The target was a predicted LysR-family transcriptional regulator from Desulfobacula, possibly a single domain of it.

Target sequence: MTVIWAKNFKICTRNQKNDINHEEKTDKVKKGIQMKLKSIQLIVNDNGGIVMGTGRMIILESIERTNSINQTAKELKMSYKTAWSKIKSTQKNFGKPIVIADKKKGTKLTQDGKALLEQYRQLKKRCIKADDVIFEDIFSNQE

Starting nanobody (VHH), numbered sequentially along the chain: EVQLVESGGGLVQAGGSLRLSCVASGIFVTLEDMAWYRQPPGNERDWVATIFEKDIDYADSVKGRFTVSRDNAKNTLYLQMNSLEPEDTATYYCWDDDLDIWGQGTLVTVSS

A model of the two together, with the target as the first chain:
Amino acid sequence: MTVIWAKNFKICTRNQKNDINHEEKTDKVKKGIQMKLKSIQLIVNDNGGIVMGTGRMIILESIERTNSINQTAKELKMSYKTAWSKIKSTQKNFGKPIVIADKKKGTKLTQDGKALLEQYRQLKKRCIKADDVIFEDIFSNQE
Amino acid sequence: EVQLVESGGGLVQAGGSLRLSCVASGIFVTLEDMAWYRQPPGNERDWVATIFEKDIDYADSVKGRFTVSRDNAKNTLYLQMNSLEPEDTATYYCWDDDLDIWGQGTLVTVSS
Repeated sequence: MTVIWAKNFKICTRNQKNDINHEEKTDKVKKGIQMKLKSIQLIVNDNGGIVMGTGRMIILESIERTNSINQTAKELKMSYKTAWSKIKSTQKNFGKPIVIADKKKGTKLTQDGKALLEQYRQLKKRCIKADDVIFEDIFSNQE
Repeated sequence: EVQLVESGGGLVQAGGSLRLSCVASGIFVTLEDMAWYRQPPGNERDWVATIFEKDIDYADSVKGRFTVSRDNAKNTLYLQMNSLEPEDTATYYCWDDDLDIWGQGTLVTVSS
């Protein structure tokens, strides 16, 4: 059973100004603390092993586009060994193969790998949108 | 809350050594998928090293001089930098790949 995701709040605290004249500084009438929500989704299995996160998503996206673990490793500035180790870790934690050799062209995602990638993309998109709406509601922009 | 804090930077003579620390806190921080980056003054961030489980990769410019290690009991990732050169002058950052979080950085200055 794979359930659990995590949220982080990132608060950019900037006292942009005392009440001094803002022409000396970069801009504006002081508006209080500028804050931004960073919403991060991490899917873990029952043992706490990471099934999906931003880095694993990017690897699968690159494999889907390039059909090559070697090209993926080059794009992401890691060794082939490290890229493969991350893929194997994802397969282990997911419990199913996510890549398979393609006789015509290197490596491609399995049907399960494609589904996992698409499900994570959708989860991430919807969670970020919902979280941003909630954040704006609770932490009203003073501009 | 998940946080990364780098320390150990400073001024060092060429040929010297420094050890940087990245202390991680929060749930799901395992030190198993981390990286070191550096940003030279006036330049873009450059990759330095990646650690994933047992695999460690280094940029060609630091191979043989830099070593990554971790201490899970202290929840700390280390970067041992030896034979430092003025070109190693930069702000050094640690990064958690799957959480997409960065530390605040620690400045290393290598003088000739």

Nothing was measured in the laboratory; all structures and effects on binding were computed.

The first variant carried D57L in CDR2, which weakened predicted affinity for the target. Neither it nor the starting nanobody could be placed reliably on the target, so no contact explained the cost of trading a carboxylate for a hydrophobic side chain. The starting sequence remained the working design.

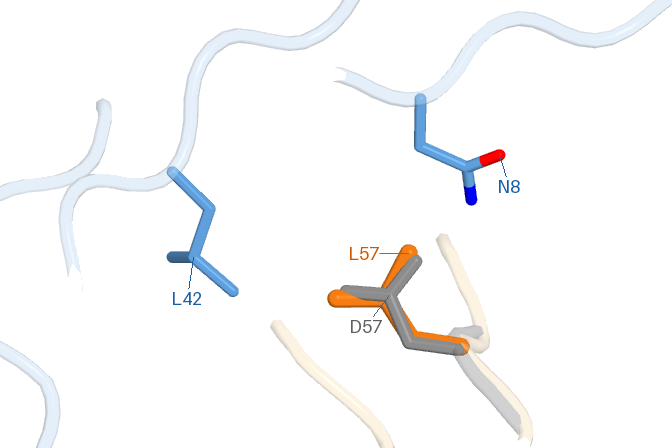
D57L near target N8 and L42, with the old binder laid onto the new pose, the old side chain in gray, the new one in orange and target residues in blue. These views use one predicted model apiece and draw its polar contacts as dashes; only those that persist from model to model count as bonds in the text.

D55N, applied to the same loop, yielded a much tighter binder in the model. The nanobody now adopted a well-defined pose, in which N55 rested against the target's helical residues K81 and T82 and hydrogen-bonded to its S85. Asparagine is about the size of aspartate but is neutral and can donate hydrogen bonds, which may have suited this polar surface. The variant became the working design.

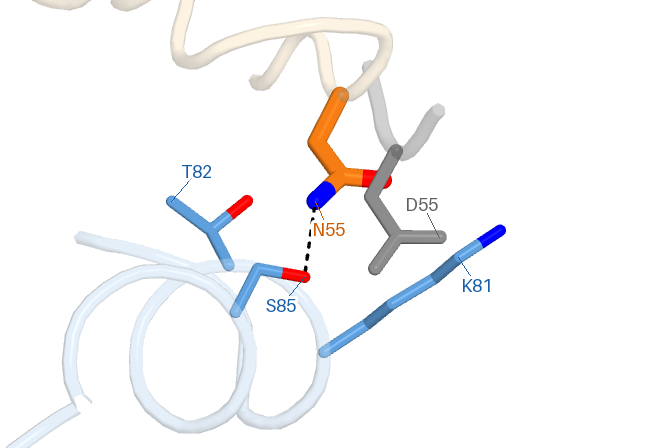
D55N with target K81, T82 and S85.

Given F28Y+D33N+M34T+L99H, the model expected improved binding. The pose shifted, and in CDR1 the aromatic ring at position 28 moved from target L42 to V44, both strand residues. Binder position 33 exchanged a salt bridge with target K86 for a hydrogen bond, while position 34 had no stable contact before or after. In CDR3, H99 lay against target L42 as the leucine had.

Binder D98 also lost its contact with target G53 and its hydrogen bonds to the backbone of target G55 and R56. The gain could not be assigned to any one change, and all four were carried forward.

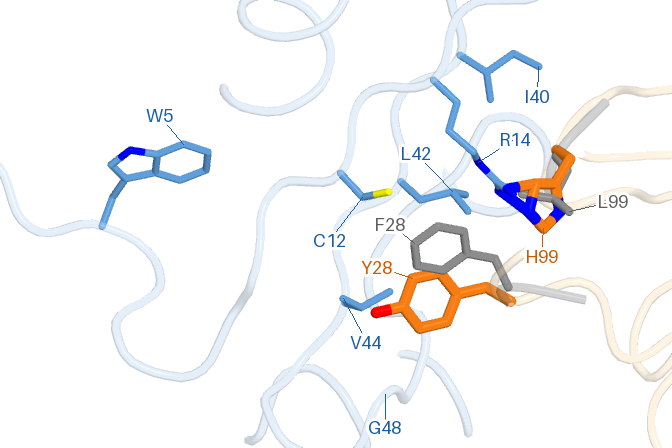
F28Y and L99H near target I40, L42, V44 and G48.

As a result of N33D+T34M+N55D+H99L, predicted affinity decreased sharply. These reversions left Y28 as the only difference from the starting sequence. Binder D33 and D55 formed salt bridges with target K86 and K81, respectively, and D55 kept the hydrogen bond to S85 but no longer touched T82. L99 still met target L42, and M34 made no lasting contact.

In the shifted pose, binder D98 regained its earlier contacts, but binder W47 lost target K77 and binder D57 lost target M78. The added salt bridges apparently did not make up for the poorer fit, and the variant was set aside.

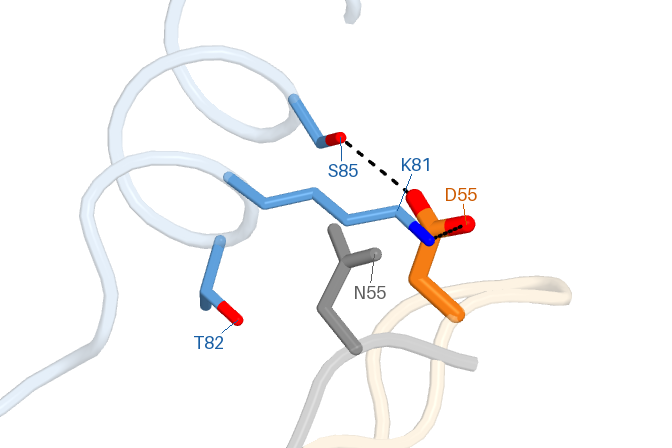
N55D with target K81, T82 and S85.

N55K, compared with the working design, produced far looser predicted binding. The asparagine had fitted against target K81, T82 and S85, whereas the lysine variant had no dependable pose. A long, positive side chain was probably a poor neighbor for target K81, and N55 was kept.

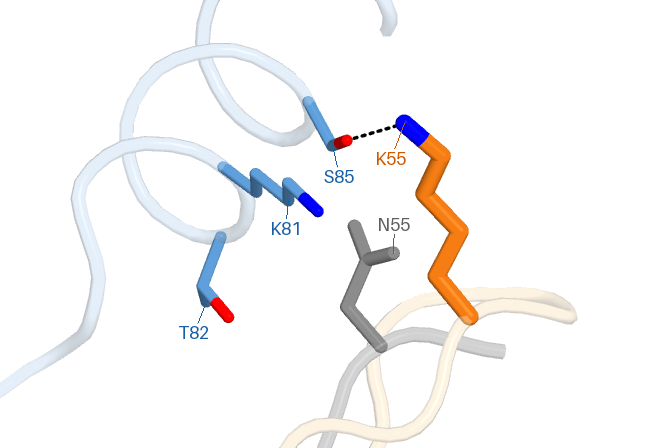
N55K with target K81, T82 and S85.

With N55M engineered into the binder, the target was predicted to find it a looser partner. Methionine preserved the contacts with target K81 and T82 but lost the hydrogen bond to S85. The pose moved, so that binder E44 and R45 engaged target K77 and binder W47 met target S79, while binder D57 lost its hold on target M78 and S79. Taken with the aspartate and lysine results, this suggested that the site preferred a side chain that was short, polar and uncharged. The working design was unchanged.

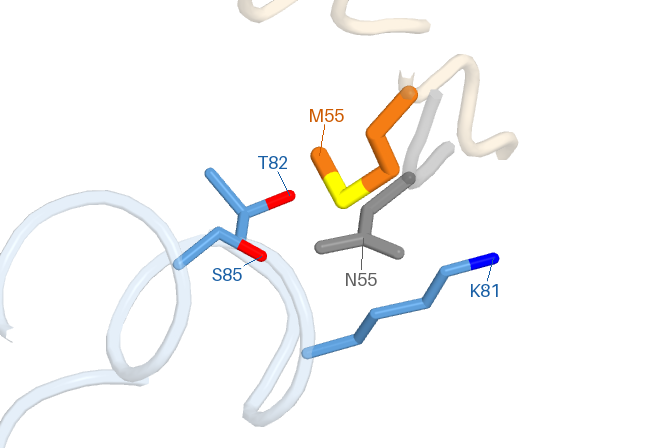
N55M with target K81, T82 and S85.

F52P, in CDR2, greatly weakened predicted affinity. The phenylalanine had covered target S85, K86 and S89 along a helix, and with proline the model could not settle on a binding arrangement. Proline both removes the broad ring and restricts the backbone, and either effect could have been responsible. F52 was retained.

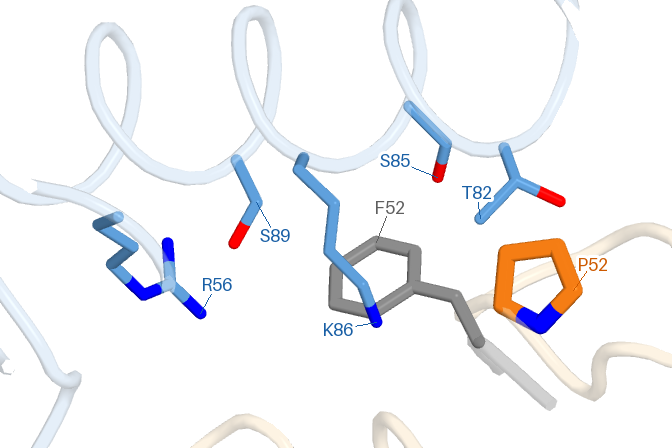
F52P near target S85, K86 and S89.

F52Q+N55L+D98E+I101N yielded a much looser binder in the model, with no reliable pose. The variant altered both CDR2 residues that met target S85. It also lengthened binder D98, which had contacted target I50, paired with the T54 backbone and formed a salt bridge with R56. Binder I101 had only grazed target K38. The individual effects could not be separated, and none of the changes was kept.

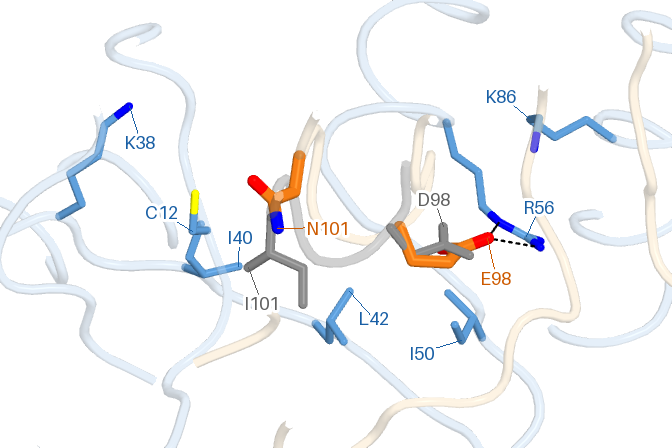
D98E and I101N near target K38, I50 and R56.

Given D57T+D97T+H99V+I101S, the model expected greatly diminished binding and could not place the nanobody with certainty. Binder D57 had rested on target M78 and S79, hydrogen-bonding to the S79 backbone and side chain and to T82. Binder D97 had formed a salt bridge with target K86 and a backbone hydrogen bond with target G55. Removing both carboxylates plausibly mattered, although the side chains facing target L42 and K38 changed too. The variant was discarded.

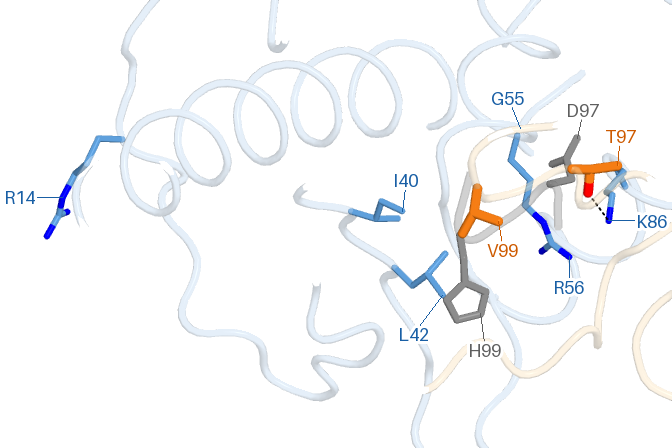
D97T and H99V near target L42, G55 and K86.

As a result of Y28T+D97N+H99Q, predicted affinity fell steeply and the pose became uncertain. The changes removed the binder's rings from target V44 and L42 and neutralized the partner of target K86. Asparagine could in principle preserve the backbone hydrogen bond of D97 but not its salt bridge. The loss may have come from packing, charge or both, and the working design stood.

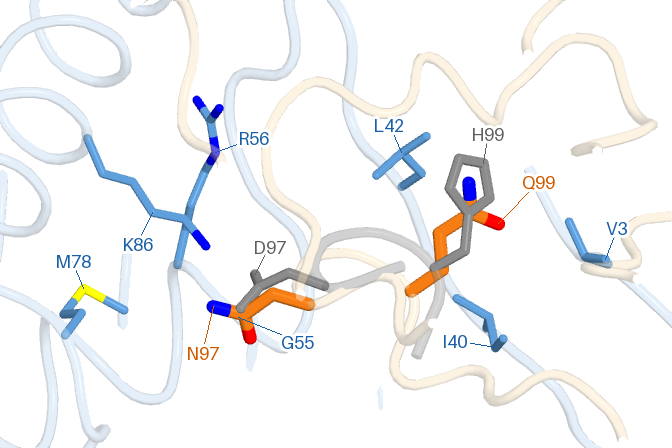
D97N and H99Q near target L42, G55 and K86.

F52Y+N55R+D98S, compared with the working design, produced far looser predicted binding and no trustworthy pose. Tyrosine added a hydroxyl to the ring that had covered target S85, K86 and S89, and serine removed the charge that had paired with target R56. Arginine brought a long cation to the site beside target K81, as lysine had, so it may have been sufficient to cause the loss. The changes were not adopted.

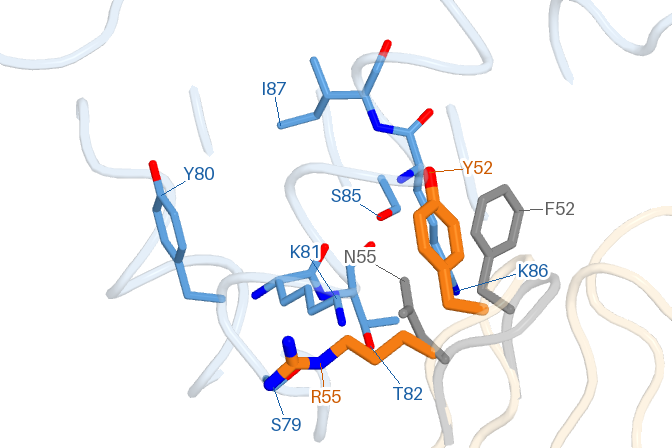
F52Y and N55R near target K81, T82, S85 and K86, with the variant laid onto the earlier design's pose.

With I27M+Y28L+D97N+D98E in the binder, the target was expected to find it a much looser partner. No clear pose emerged. Binder I27 had made no persistent contact, but Y28 had met target V44, and D97 and D98 had paired with target K86 and R56. Glutamate kept the charge at position 98 while extending its reach, which might have misaligned the pair, but this effect was not isolated. The variant was dropped.

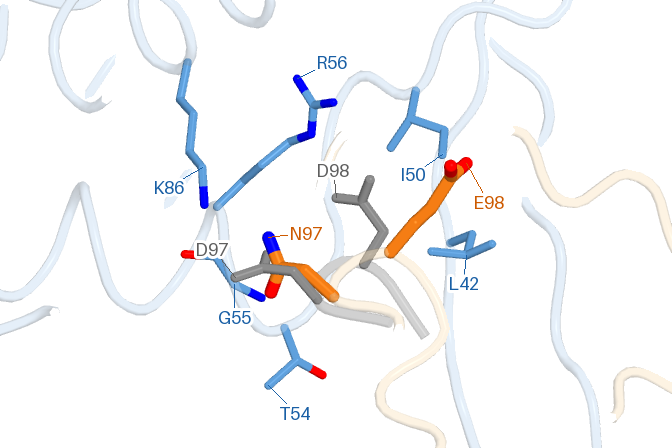
D98E and D97N near target R56 and K86, with the variant laid onto the earlier design's pose.

N33Y, in CDR1, greatly weakened predicted affinity. Asparagine had hydrogen-bonded to target K86, whereas tyrosine spread across target M78, T82 and K86 without that bond. The pose shifted, binder E32 formed a salt bridge with target R56, and binder D98 returned to target G53 and the G55 backbone. The bulky ring may have pushed the nanobody out of a better arrangement despite touching more of the target. N33 was kept.

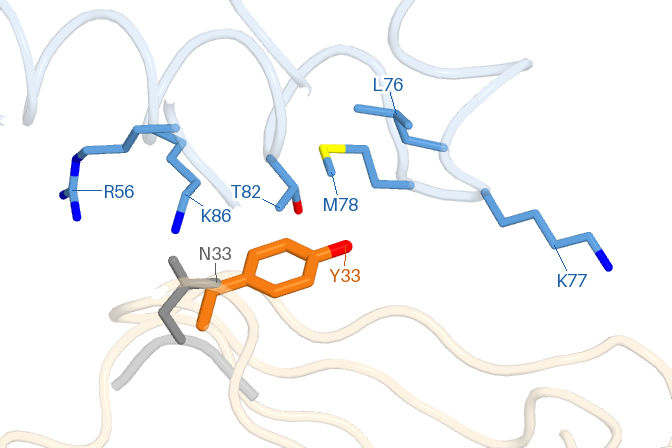
N33Y near target M78, T82 and K86.

I27P+F52M+N55Q+D100E yielded a far looser binder in the model, and its position on the target was unresolved. In CDR3, D100 had touched target T54 and hydrogen-bonded to target K38 through its own backbone. The variant lengthened this side chain and the amide at binder position 55, replaced the ring at 52 with a flexible chain, and put proline at a CDR1 site without stable contacts. The CDR2 changes were plausible causes, given the earlier single substitutions there. None was carried forward.

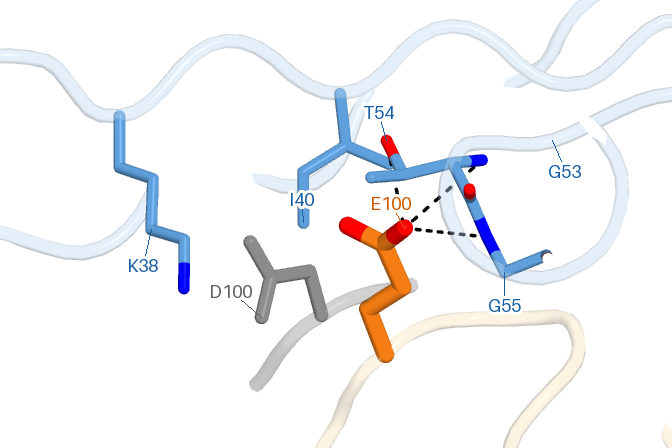
D100E near target K38, T54 and G55.

Given Y28V+F52Y+D97N, the model expected strongly diminished binding and found no convincing pose. The variant shrank the side chain on target V44, added a hydroxyl to the ring on the S85–S89 stretch and removed the charge facing target K86. All three variants containing D97N had fared badly, but each also lacked Y28, so the two effects remained confounded. The working design was retained.

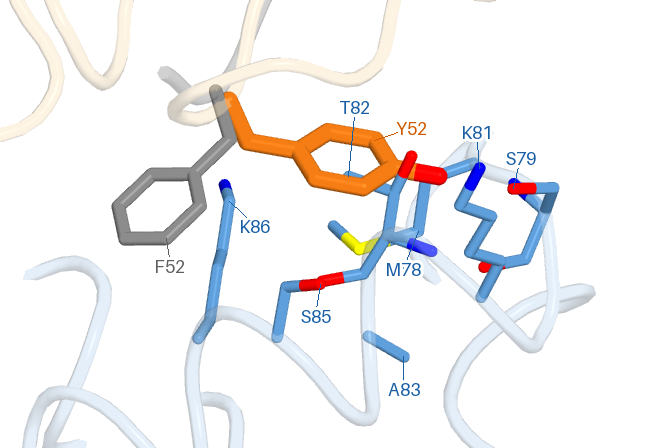
F52Y near target T82, S85 and K86, with the variant laid onto the earlier design's pose.

As a result of F52S, predicted affinity decreased sharply, again without a defined pose. Serine was too small to cover target S85, K86 and S89 as phenylalanine had. Because it does not restrict the backbone as proline does, the two results together pointed to loss of the ring as the likely cause. F52 stayed in place.

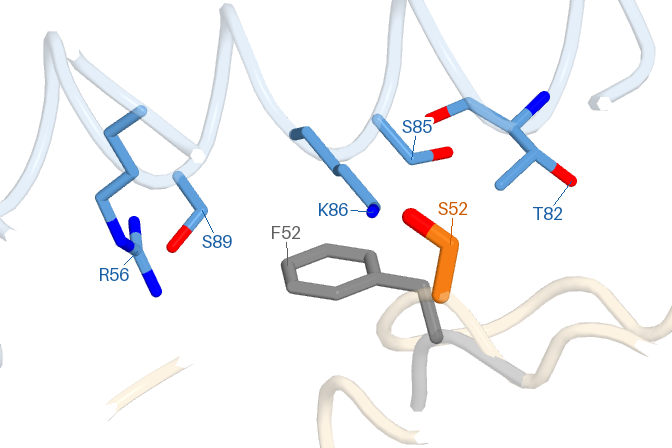
F52S near target S85, K86 and S89, with the variant laid onto the earlier design's pose.

V29G+K54D+D100W, compared with the working design, produced tighter predicted binding. Binder positions 29 and 54 had no stable target contact before or after. W100 kept the backbone hydrogen bond to target K38 and extended the contact at target T54 to G55 and I58, where a large ring could cover nonpolar helix surface.

Elsewhere, binder Y28 gained a contact with target I50 and a hydrogen bond to the G48 backbone, and binder T50 met target M78. Tryptophan offered the most direct explanation, but the other changes could have acted through loop shape or charge. The variant became the working design.

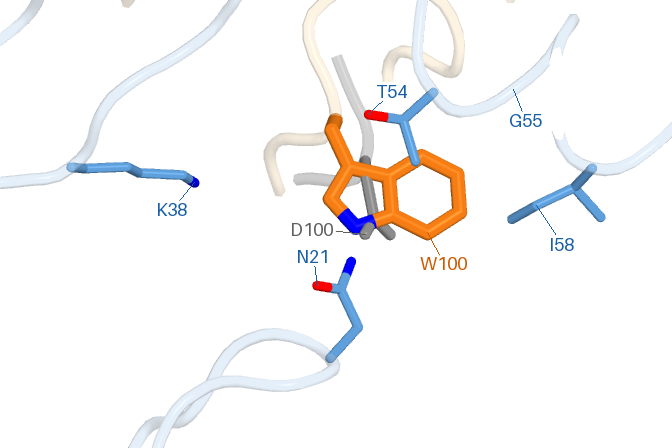
D100W near target K38, T54, G55 and I58.

With F52P+E53Q+D98S engineered into this binder, the target was predicted to find it a far looser partner, and the pose was no longer dependable. The variant removed the ring from target S85, K86 and S89 and the carboxylate from target R56. Binder E53 had only brushed target S89. F52P had already been damaging alone and could account for the result, so the variant was rejected.

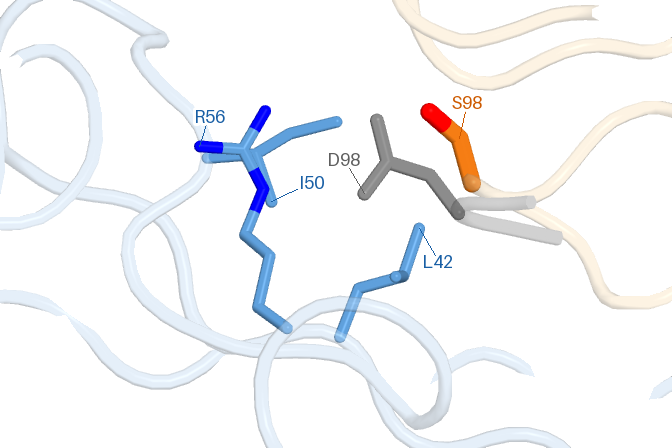
D98S near target L42, I50 and R56, with the variant laid onto the earlier design's pose.

The best design overall carried F28Y+V29G+D33N+M34T+K54D+D55N+L99H+D100W. It had a well-defined modelled interface and was predicted to bind far better than the starting nanobody.

Final sequence: EVQLVESGGGLVQAGGSLRLSCVASGIYGTLENTAWYRQPPGNERDWVATIFEDNIDYADSVKGRFTVSRDNAKNTLYLQMNSLEPEDTATYYCWDDDHWIWGQGTLVTVSS

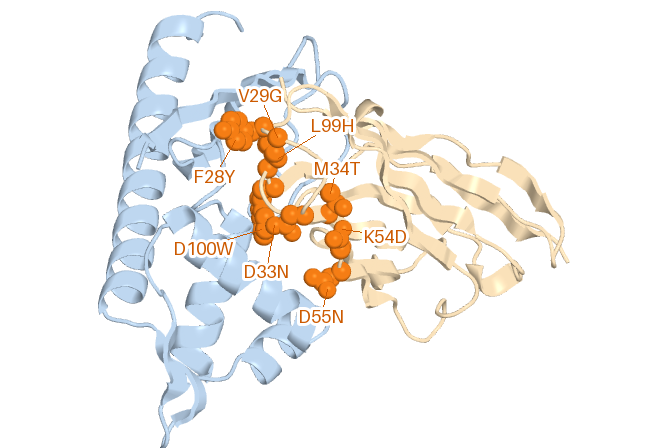
The whole final complex, with the target in pale blue, the binder in pale orange and side chains that differ from the start as orange spheres.

The predictions favored a binder whose CDR1 and CDR2 fitted closely against the target surface from K77 to S89. Single changes gave the firmest support to three binder positions: a short, neutral amide at 55 against target K81, T82 and S85, phenylalanine at 52 across target S85, K86 and S89, and asparagine at 33 to hydrogen-bond with target K86.

The evidence for the remaining positions came mainly from contacts and combined changes. It favored binder aspartates at 57 for target S79 and T82, at 97 for target K86 and at 98 for target R56. It also favored rings on the less polar patches: Y28 on target V44, G48 and I50, H99 on target L42, and W100 on target T54, G55 and I58. Binder V2, W47, T50 and W102 added contacts but were never varied.

The predictions argued against charged or long side chains at binder position 55, loss of the ring at 52 and a bulky ring at 33. Extra salt bridges or a wider contact patch did not improve predicted binding when the pose was disturbed to make them.